Biochemist: The target is a bacterial UPF0033 domain-containing protein, and the binder is a nanobody, numbered sequentially along its chain.

Target: MVWNSDSHYSNTSSGNNATGHDLECDLRGLRCPMNWVRAKVWLETLPAGSVVRLRLDDARGARELPRAAEAEGYAVLDVVHDAKANEWQILLEK

Starting nanobody: QVQLQESGGGLVQPGGSLRLSCAASGTISSIYAMGWYRQAPGKERELVASIFRSGSTNYAESVEGRFTISRDNVKNTLYLQMNSLKPEDTAMYYCRDLRSKSWGQGTQVTVSS

The two are predicted to dock like this:
Amino acid sequence: MVWNSDSHYSNTSSGNNATGHDLECDLRGLRCPMNWVRAKVWLETLPAGSVVRLRLDDARGARELPRAAEAEGYAVLDVVHDAKANEWQILLEK
Amino acid sequence: QVQLQESGGGLVQPGGSLRLSCAASGTISSIYAMGWYRQAPGKERELVASIFRSGSTNYAESVEGRFTISRDNVKNTLYLQMNSLKPEDTAMYYCRDLRSKSWGQGTQVTVSS
């Protein structure tokens, strides 16, 4: 920080402390490909390196979304079926 | 950065088998989200198989039932067992650490009579 006067803007540098559980997108109720379309719009608002969790209830989407995300440069770190919640959870890194 | 080194490629007749290995070294947290890719001449790299943090796996339709991805977290090594090989499996095979997006240098698999 060369100019301390630049810091009269909101001091948003502290706002880069997003946590992993705060970075979740609920895509239940959406079918492939709309679940990926909505996820992608949201992901484009996040910093590079963000680790996020997507929640799906579409089994086809749970198979196809990881491939689509990887093709667009995201890392798919985990795919988990939570049978008790009747959902899939996909862990991505931008 | 993670450094990846593939091995185990070679020349094999149709119907044969090969096992590829990918040794991970360097700055490693863990090899838990990994994939095997292949690239035939003049084509784009394509995902062949992946294994995720939970242990779940995913396969390209063209290899399902013939290929098996696995890992050894003690040795930090990723494997691809390739059975019932066909000429269309001929390609350079690469491992990838999906988190760091690092690639290995590749190992050639050639399936020919």
């Amino acid at each position: 920080m060369v100019w301390n006067s630049d810091s009269h803007y909101s001091n948003t540098s502290s706002g880069n402390n997003a946590t992993g559980h705060d970075l979740e997108c609920d895509l239940r109720g959406l079918r492939c490909p709309m679940n990926w379309v909505r996820a992608k719009v949201w992901l484009e608002t996040l910093p590079a390196g963000s680790v996020v969790r997507l929640r799906l209830d579409d089994a086809r989407g749970a198979r196809e979304l990881p491939r689509a995300a990887e093709a667009e440069g995201y890392a798919v770190l985990d795919v988990v079926h939570d049978a008790k919640a009747n959902e899939w959870q996909i862990l991505l890194e931008k | 950065q993670v450094q990846l080194q593939e091995s185990g490629g070679g020349l094999v007749q149709p119907g044969g088998s090969l096992r590829l290995s990918c040794a991970a070294s360097g700055t490693i947290s863990s090899i838990y989200a990994m994939g095997w890719y292949r690239q035939a001449p003049g084509k784009e790299r394509e995902l062949v198989a992946s294994i995720f943090r939970s242990g779940s796996t995913n396969y390209a339709e063209s290899v399902e039932g013939r290929f098996t991805i696995s890992r050894d977290n003690v040795k930090n090594t990723l494997y691809l067992q390739m059975n019932s090989l066909k000429p269309e499996d001929t390609a350079m095979y690469y491992c990838r650490d999906l988190r760091s997006k690092s690639w290995g240098q590749g190992t050639q698999v050639t399936v020919s009579s």

How does it sit?

Structural biologist: All structures and binding effects here are computed rather than measured. CDR2, the second binding loop, lies along the target's strand from Val76 to Val79. The binder's Tyr37 and Arg96 meet Glu70 on a target helix, while Arg99 reaches target Glu93.

Biochemist: What does the first trial, arginine 99 to tyrosine in CDR3, do?

Structural biologist: It is predicted to be harmful. Arg99 rests against target Leu77 and forms a salt bridge with Glu93. Tyrosine cannot supply that charge, which may be why no reliable pose emerges.

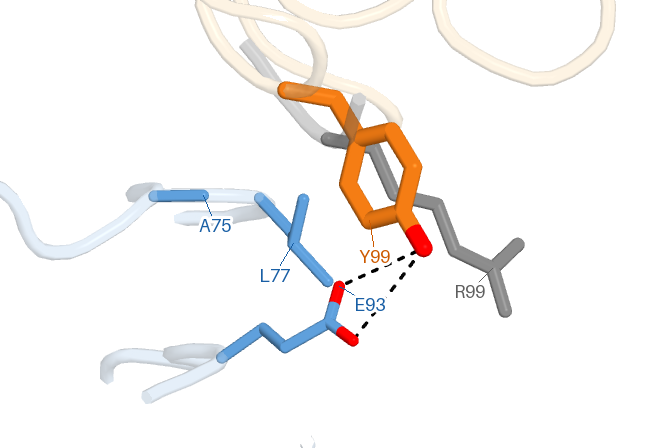
Arginine 99 to tyrosine near target Leu77 and Glu93, with the old side chain gray, the new one orange and target residues blue. Only one of the repeated predictions is pictured each time, with dashes for its possible hydrogen bonds; only those that persist from model to model count as bonds in the text.

Biochemist: And serine 54 to asparagine in CDR2, with lysine 101 to arginine in CDR3?

Structural biologist: The pair is predicted to be harmful. Ser54 hydrogen-bonds to target Asp78, and Lys101 to the backbone of target Gly73. The variant's placement is uncertain, and neither mutation can be singled out.

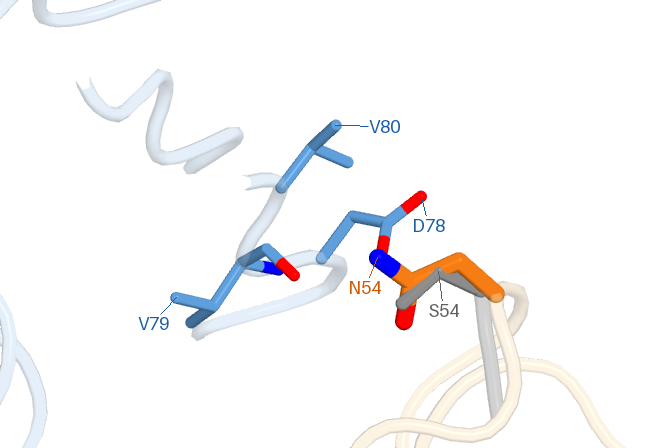
Serine 54 to asparagine, overlaid on the earlier pose near target Asp78 and Val79.

Biochemist: What about serine 54 to lysine?

Structural biologist: That is predicted to be very harmful, leaving no dependable pose. Lysine might seem to suit target Asp78, but its long chain probably cannot reproduce serine's close-range hydrogen bonding.

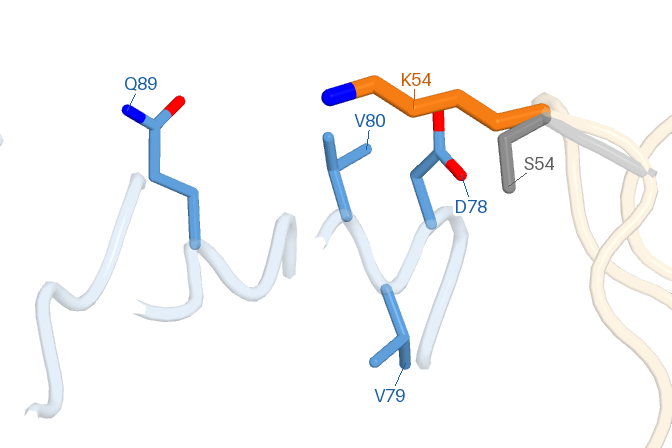
Serine 54 to lysine, overlaid near target Asp78 and Val80.

Biochemist: Serine 56 to tyrosine and asparagine 58 to leucine, both in CDR2?

Structural biologist: Together they are predicted to be harmful. Tyrosine replaces a serine bonded to the backbone of target Val79, while Asn58 has no steady partner. Without a settled pose, the cause stays open.

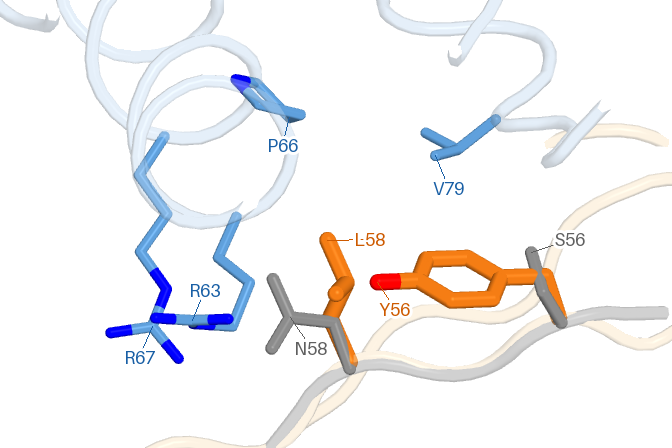
Serine 56 to tyrosine and asparagine 58 to leucine, overlaid near target Arg63, Arg67 and Val79.

Biochemist: How about arginine 53 to phenylalanine in CDR2, with leucine 98 to phenylalanine in CDR3?

Structural biologist: This is predicted to be harmful. Arg53 pairs backbone to backbone with target Leu77 and lies against Asp78, while Leu98 grazes target Ala75 and Val76. Either ring might fit poorly, but the pose is too uncertain to tell.

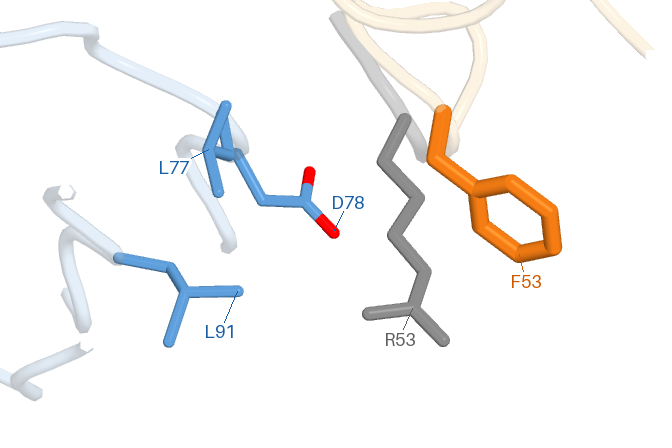
Arginine 53 to phenylalanine, overlaid near target Leu77, Asp78 and Leu91.

Biochemist: Serine 54 to arginine, with asparagine 58 to lysine?

Structural biologist: The combination is predicted to be harmful, with no convincing pose. Losing serine's hydrogen bond to target Asp78 could explain it, though the added charge at 58 may contribute.

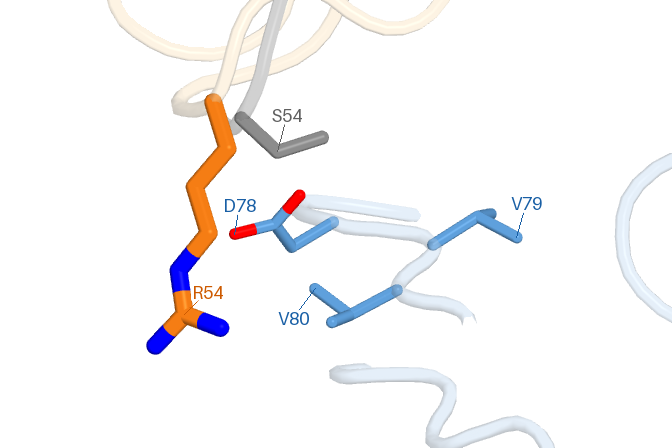
Serine 54 to arginine, overlaid near target Asp78 and Val79.

Biochemist: What happens with leucine 98 to alanine?

Structural biologist: It is predicted to be helpful, and this becomes the working design. Alanine, like leucine, only brushes target Ala75 and Val76, but the pose shifts and the binder's framework Leu47 meets target Arg67. Perhaps less bulk lets the nanobody settle differently.

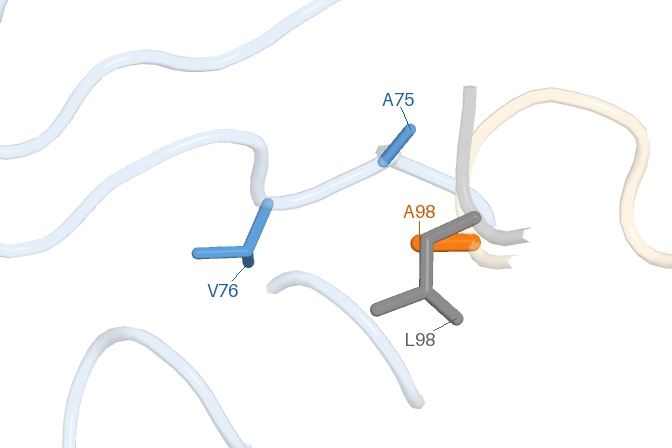
Leucine 98 to alanine beside target Ala75 and Val76.

Biochemist: And arginine 99 to aspartate?

Structural biologist: That is predicted to be very harmful. No trustworthy pose remains, plausibly because a negative charge replaces the positive partner of target Glu93.

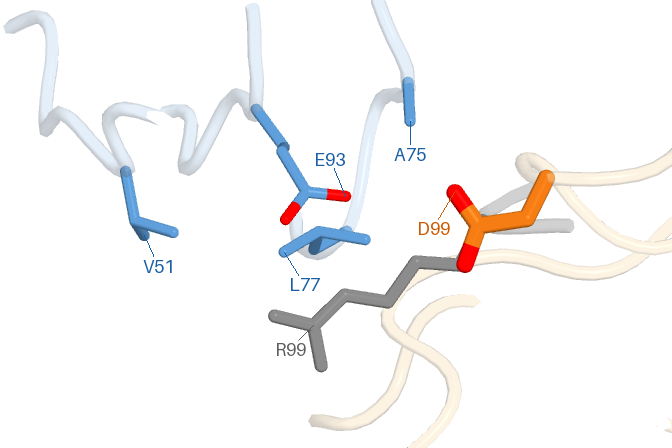
Arginine 99 to aspartate, overlaid near target Leu77 and Glu93.

Biochemist: Arginine 53 to aspartate, plus serine 54 to aspartate?

Structural biologist: These are predicted to be very harmful together, and the pose is unresolved. Both original residues contact target Asp78, so the new acids probably repel it.

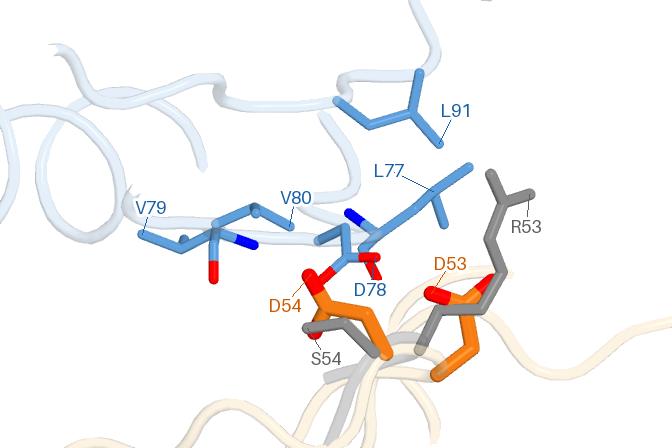
Arginine 53 and serine 54 to aspartate, overlaid near target Leu77 and Asp78.

Biochemist: What of alanine 33 to serine in CDR1, with serine 56 to leucine?

Structural biologist: The pair is predicted to be helpful, and both join the working design. Where Ala33 leans on target Leu77, serine hydrogen-bonds to its backbone. Leu56 trades a hydrogen bond to target Val79 for nonpolar contact with Val79 and Trp3.

The pose shifts too. Binder Tyr32 takes over from Phe52 against target Leu77, Phe52 reaches Trp3, and Arg53's backbone bond moves to Asp78, while Leu47 leaves Arg67. Neither mutation can take the credit alone.

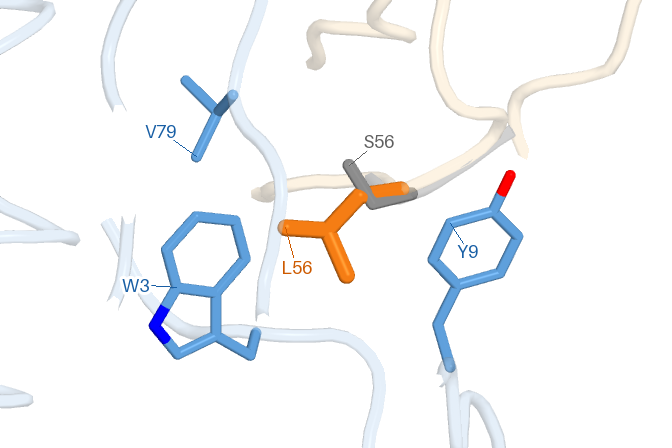
Serine 56 to leucine near target Trp3 and Val79, with the old binder laid onto the new pose.

Biochemist: Asparagine 58 to phenylalanine?

Structural biologist: It is predicted to be harmless, with no real gain, so the working design stands. Asn58 now touches target Met1 and Trp3. The ring touches Trp3 and Arg63 instead, while binder Phe52 loses Trp3, so the changes may cancel.

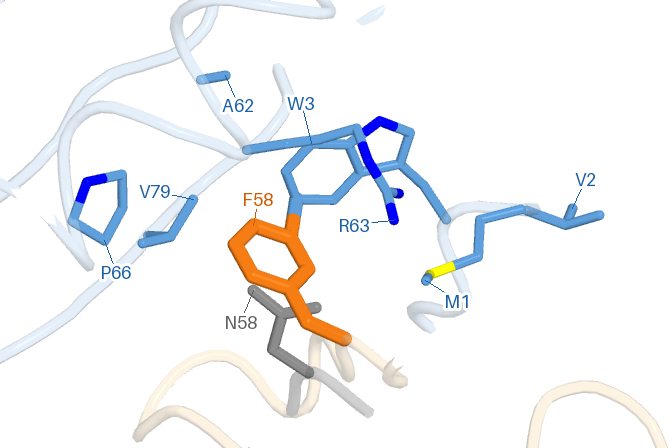
Asparagine 58 to phenylalanine near target Met1, Trp3 and Arg63.

Biochemist: And arginine 99 to proline?

Structural biologist: This is predicted to be very harmful. Proline still touches target Leu77 but loses the salt bridge to Glu93, and binder Ser33 replaces Tyr32 against Leu77. As with tyrosine and aspartate, the missing positive charge is a likely cause.

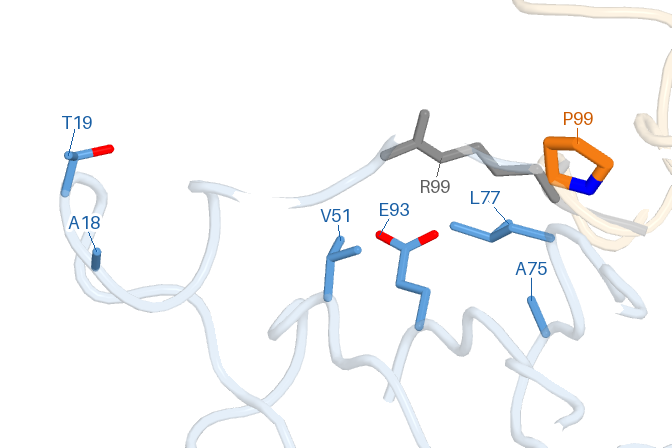
Arginine 99 to proline near target Leu77 and Glu93.

Biochemist: Tyrosine 32 to phenylalanine in CDR1, with asparagine 58 to leucine?

Structural biologist: Jointly they are predicted to be very harmful, with no clear pose. Tyr32 lies against target Leu77, and Asn58 against Met1 and Trp3. Both lose polar groups, but those contacts do not explain so large a drop.

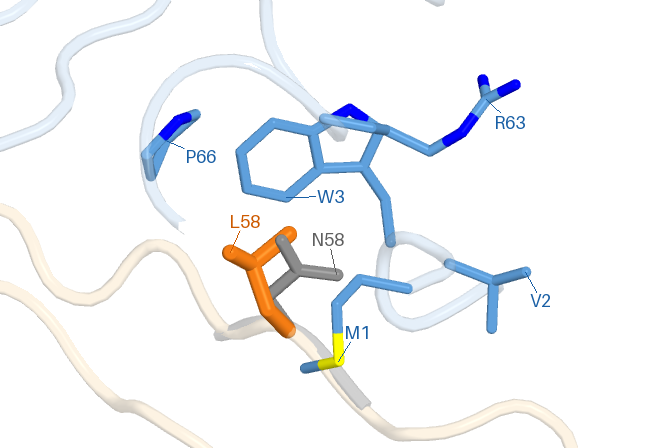
Asparagine 58 to leucine, overlaid near target Met1, Trp3 and Arg63.

Biochemist: What about alanine 98 to asparagine?

Structural biologist: It is predicted to be harmful. Both residues merely skim target Glu70, Ala75 and Val76, so the contacts give no explanation, though the result fits a preference for a small side chain.

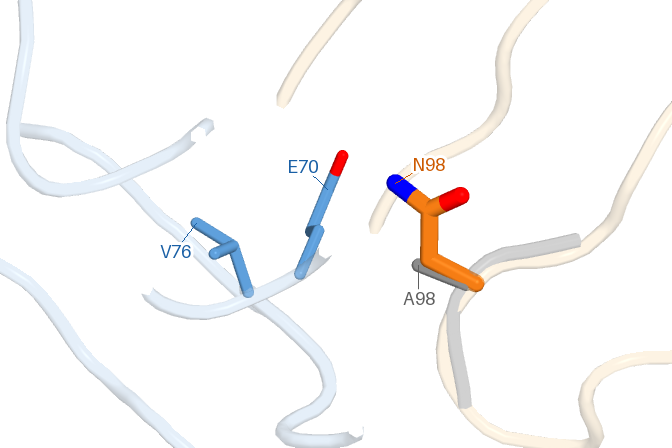
Alanine 98 to asparagine near target Glu70 and Val76.

Biochemist: Arginine 96 to threonine, in CDR3?

Structural biologist: That is predicted to be very harmful. The salt bridge to target Glu70 disappears, and threonine finds no steady partner. The nanobody shifts, pulling Phe52, Leu56 and Asn58 off target Trp3. New contacts with target Val76, Val80 and Arg67 apparently fail to compensate.

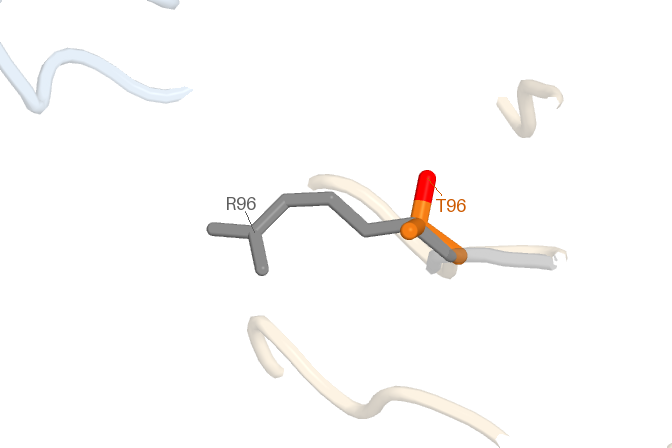
Arginine 96 to threonine, with the old binder laid onto the new pose.

Biochemist: And asparagine 58 to aspartate?

Structural biologist: The mutation is predicted to be helpful and enters the working design. Position 58 leaves target Met1 and Trp3 for salt bridges with Arg63 and Arg67, and that charge pairing probably drives the gain. As the pose shifts, binder Ile31 and Met34 replace Phe52 and Leu56 against Trp3, and Tyr59 leaves target Asn4 and bonds through its backbone to Arg63.

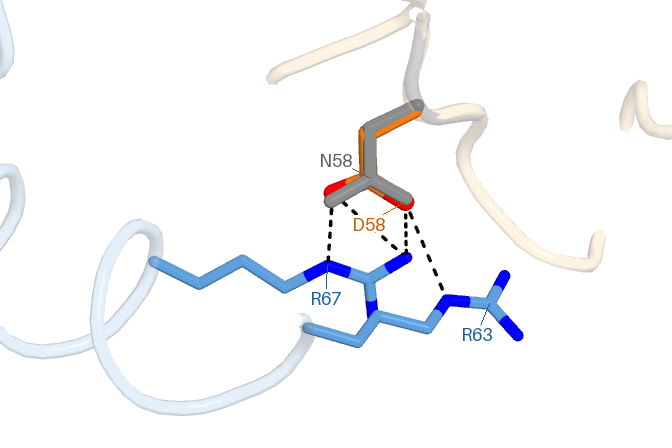
Asparagine 58 to aspartate near target Arg63 and Arg67, with the old binder laid onto the new pose.

Biochemist: Isoleucine 28 to leucine and serine 33 to phenylalanine, both in CDR1?

Structural biologist: They are predicted to be very harmful together, giving no credible pose. Ile28 hardly reaches the target's first residues, whereas Ser33 bonds to the backbone of Leu77. A ring at 33 would lose that hydroxyl and might crowd the strand, though its effect is not isolated.

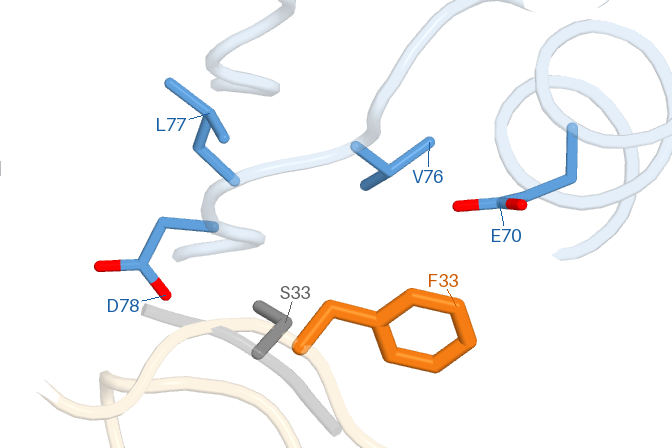
Serine 33 to phenylalanine near target Val76, Leu77 and Asp78.

Biochemist: Which design comes out best overall?

Structural biologist: The one carrying Ser33, Leu56, Asp58 and Ala98. It is predicted to be far better than the start, with a confidently modelled interface.

Final nanobody: QVQLQESGGGLVQPGGSLRLSCAASGTISSIYSMGWYRQAPGKERELVASIFRSGLTDYAESVEGRFTISRDNVKNTLYLQMNSLKPEDTAMYYCRDARSKSWGQGTQVTVSS

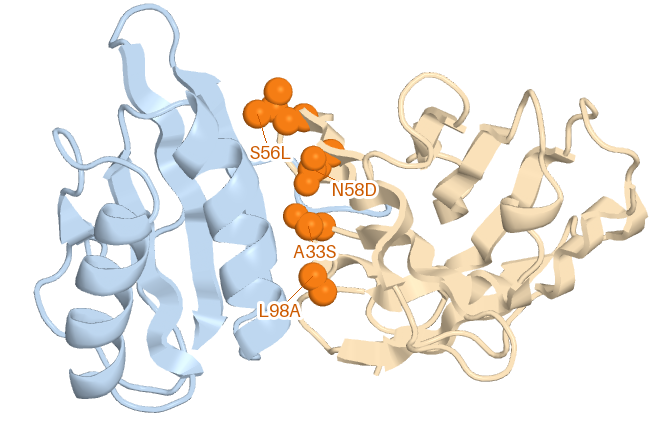
The final complex, with the target pale blue, the binder pale orange and side chains that differ from the start as orange spheres.

Biochemist: So what does this target want?

Structural biologist: Along the target strand from Val76 to Val80, the predictions favor small hydrogen-bonding serines at binder positions 33 and 54, with Tyr32, Phe52 and Leu56 covering nonpolar side chains and Arg53 pairing with Asp78. Target Trp3 nestles against binder Ile31, Met34 and nearby framework residues.

They also favor matched charges: aspartate at binder position 58 for target Arg63 and Arg67, and arginine at 99 for target Glu93. Arg96 looks worth keeping, although its bridge to target Glu70 is not among the final design's main contacts. They favor keeping position 98 small, and avoiding long side chains at 54, acids facing target Asp78 or Glu93, and probably bulk at 33.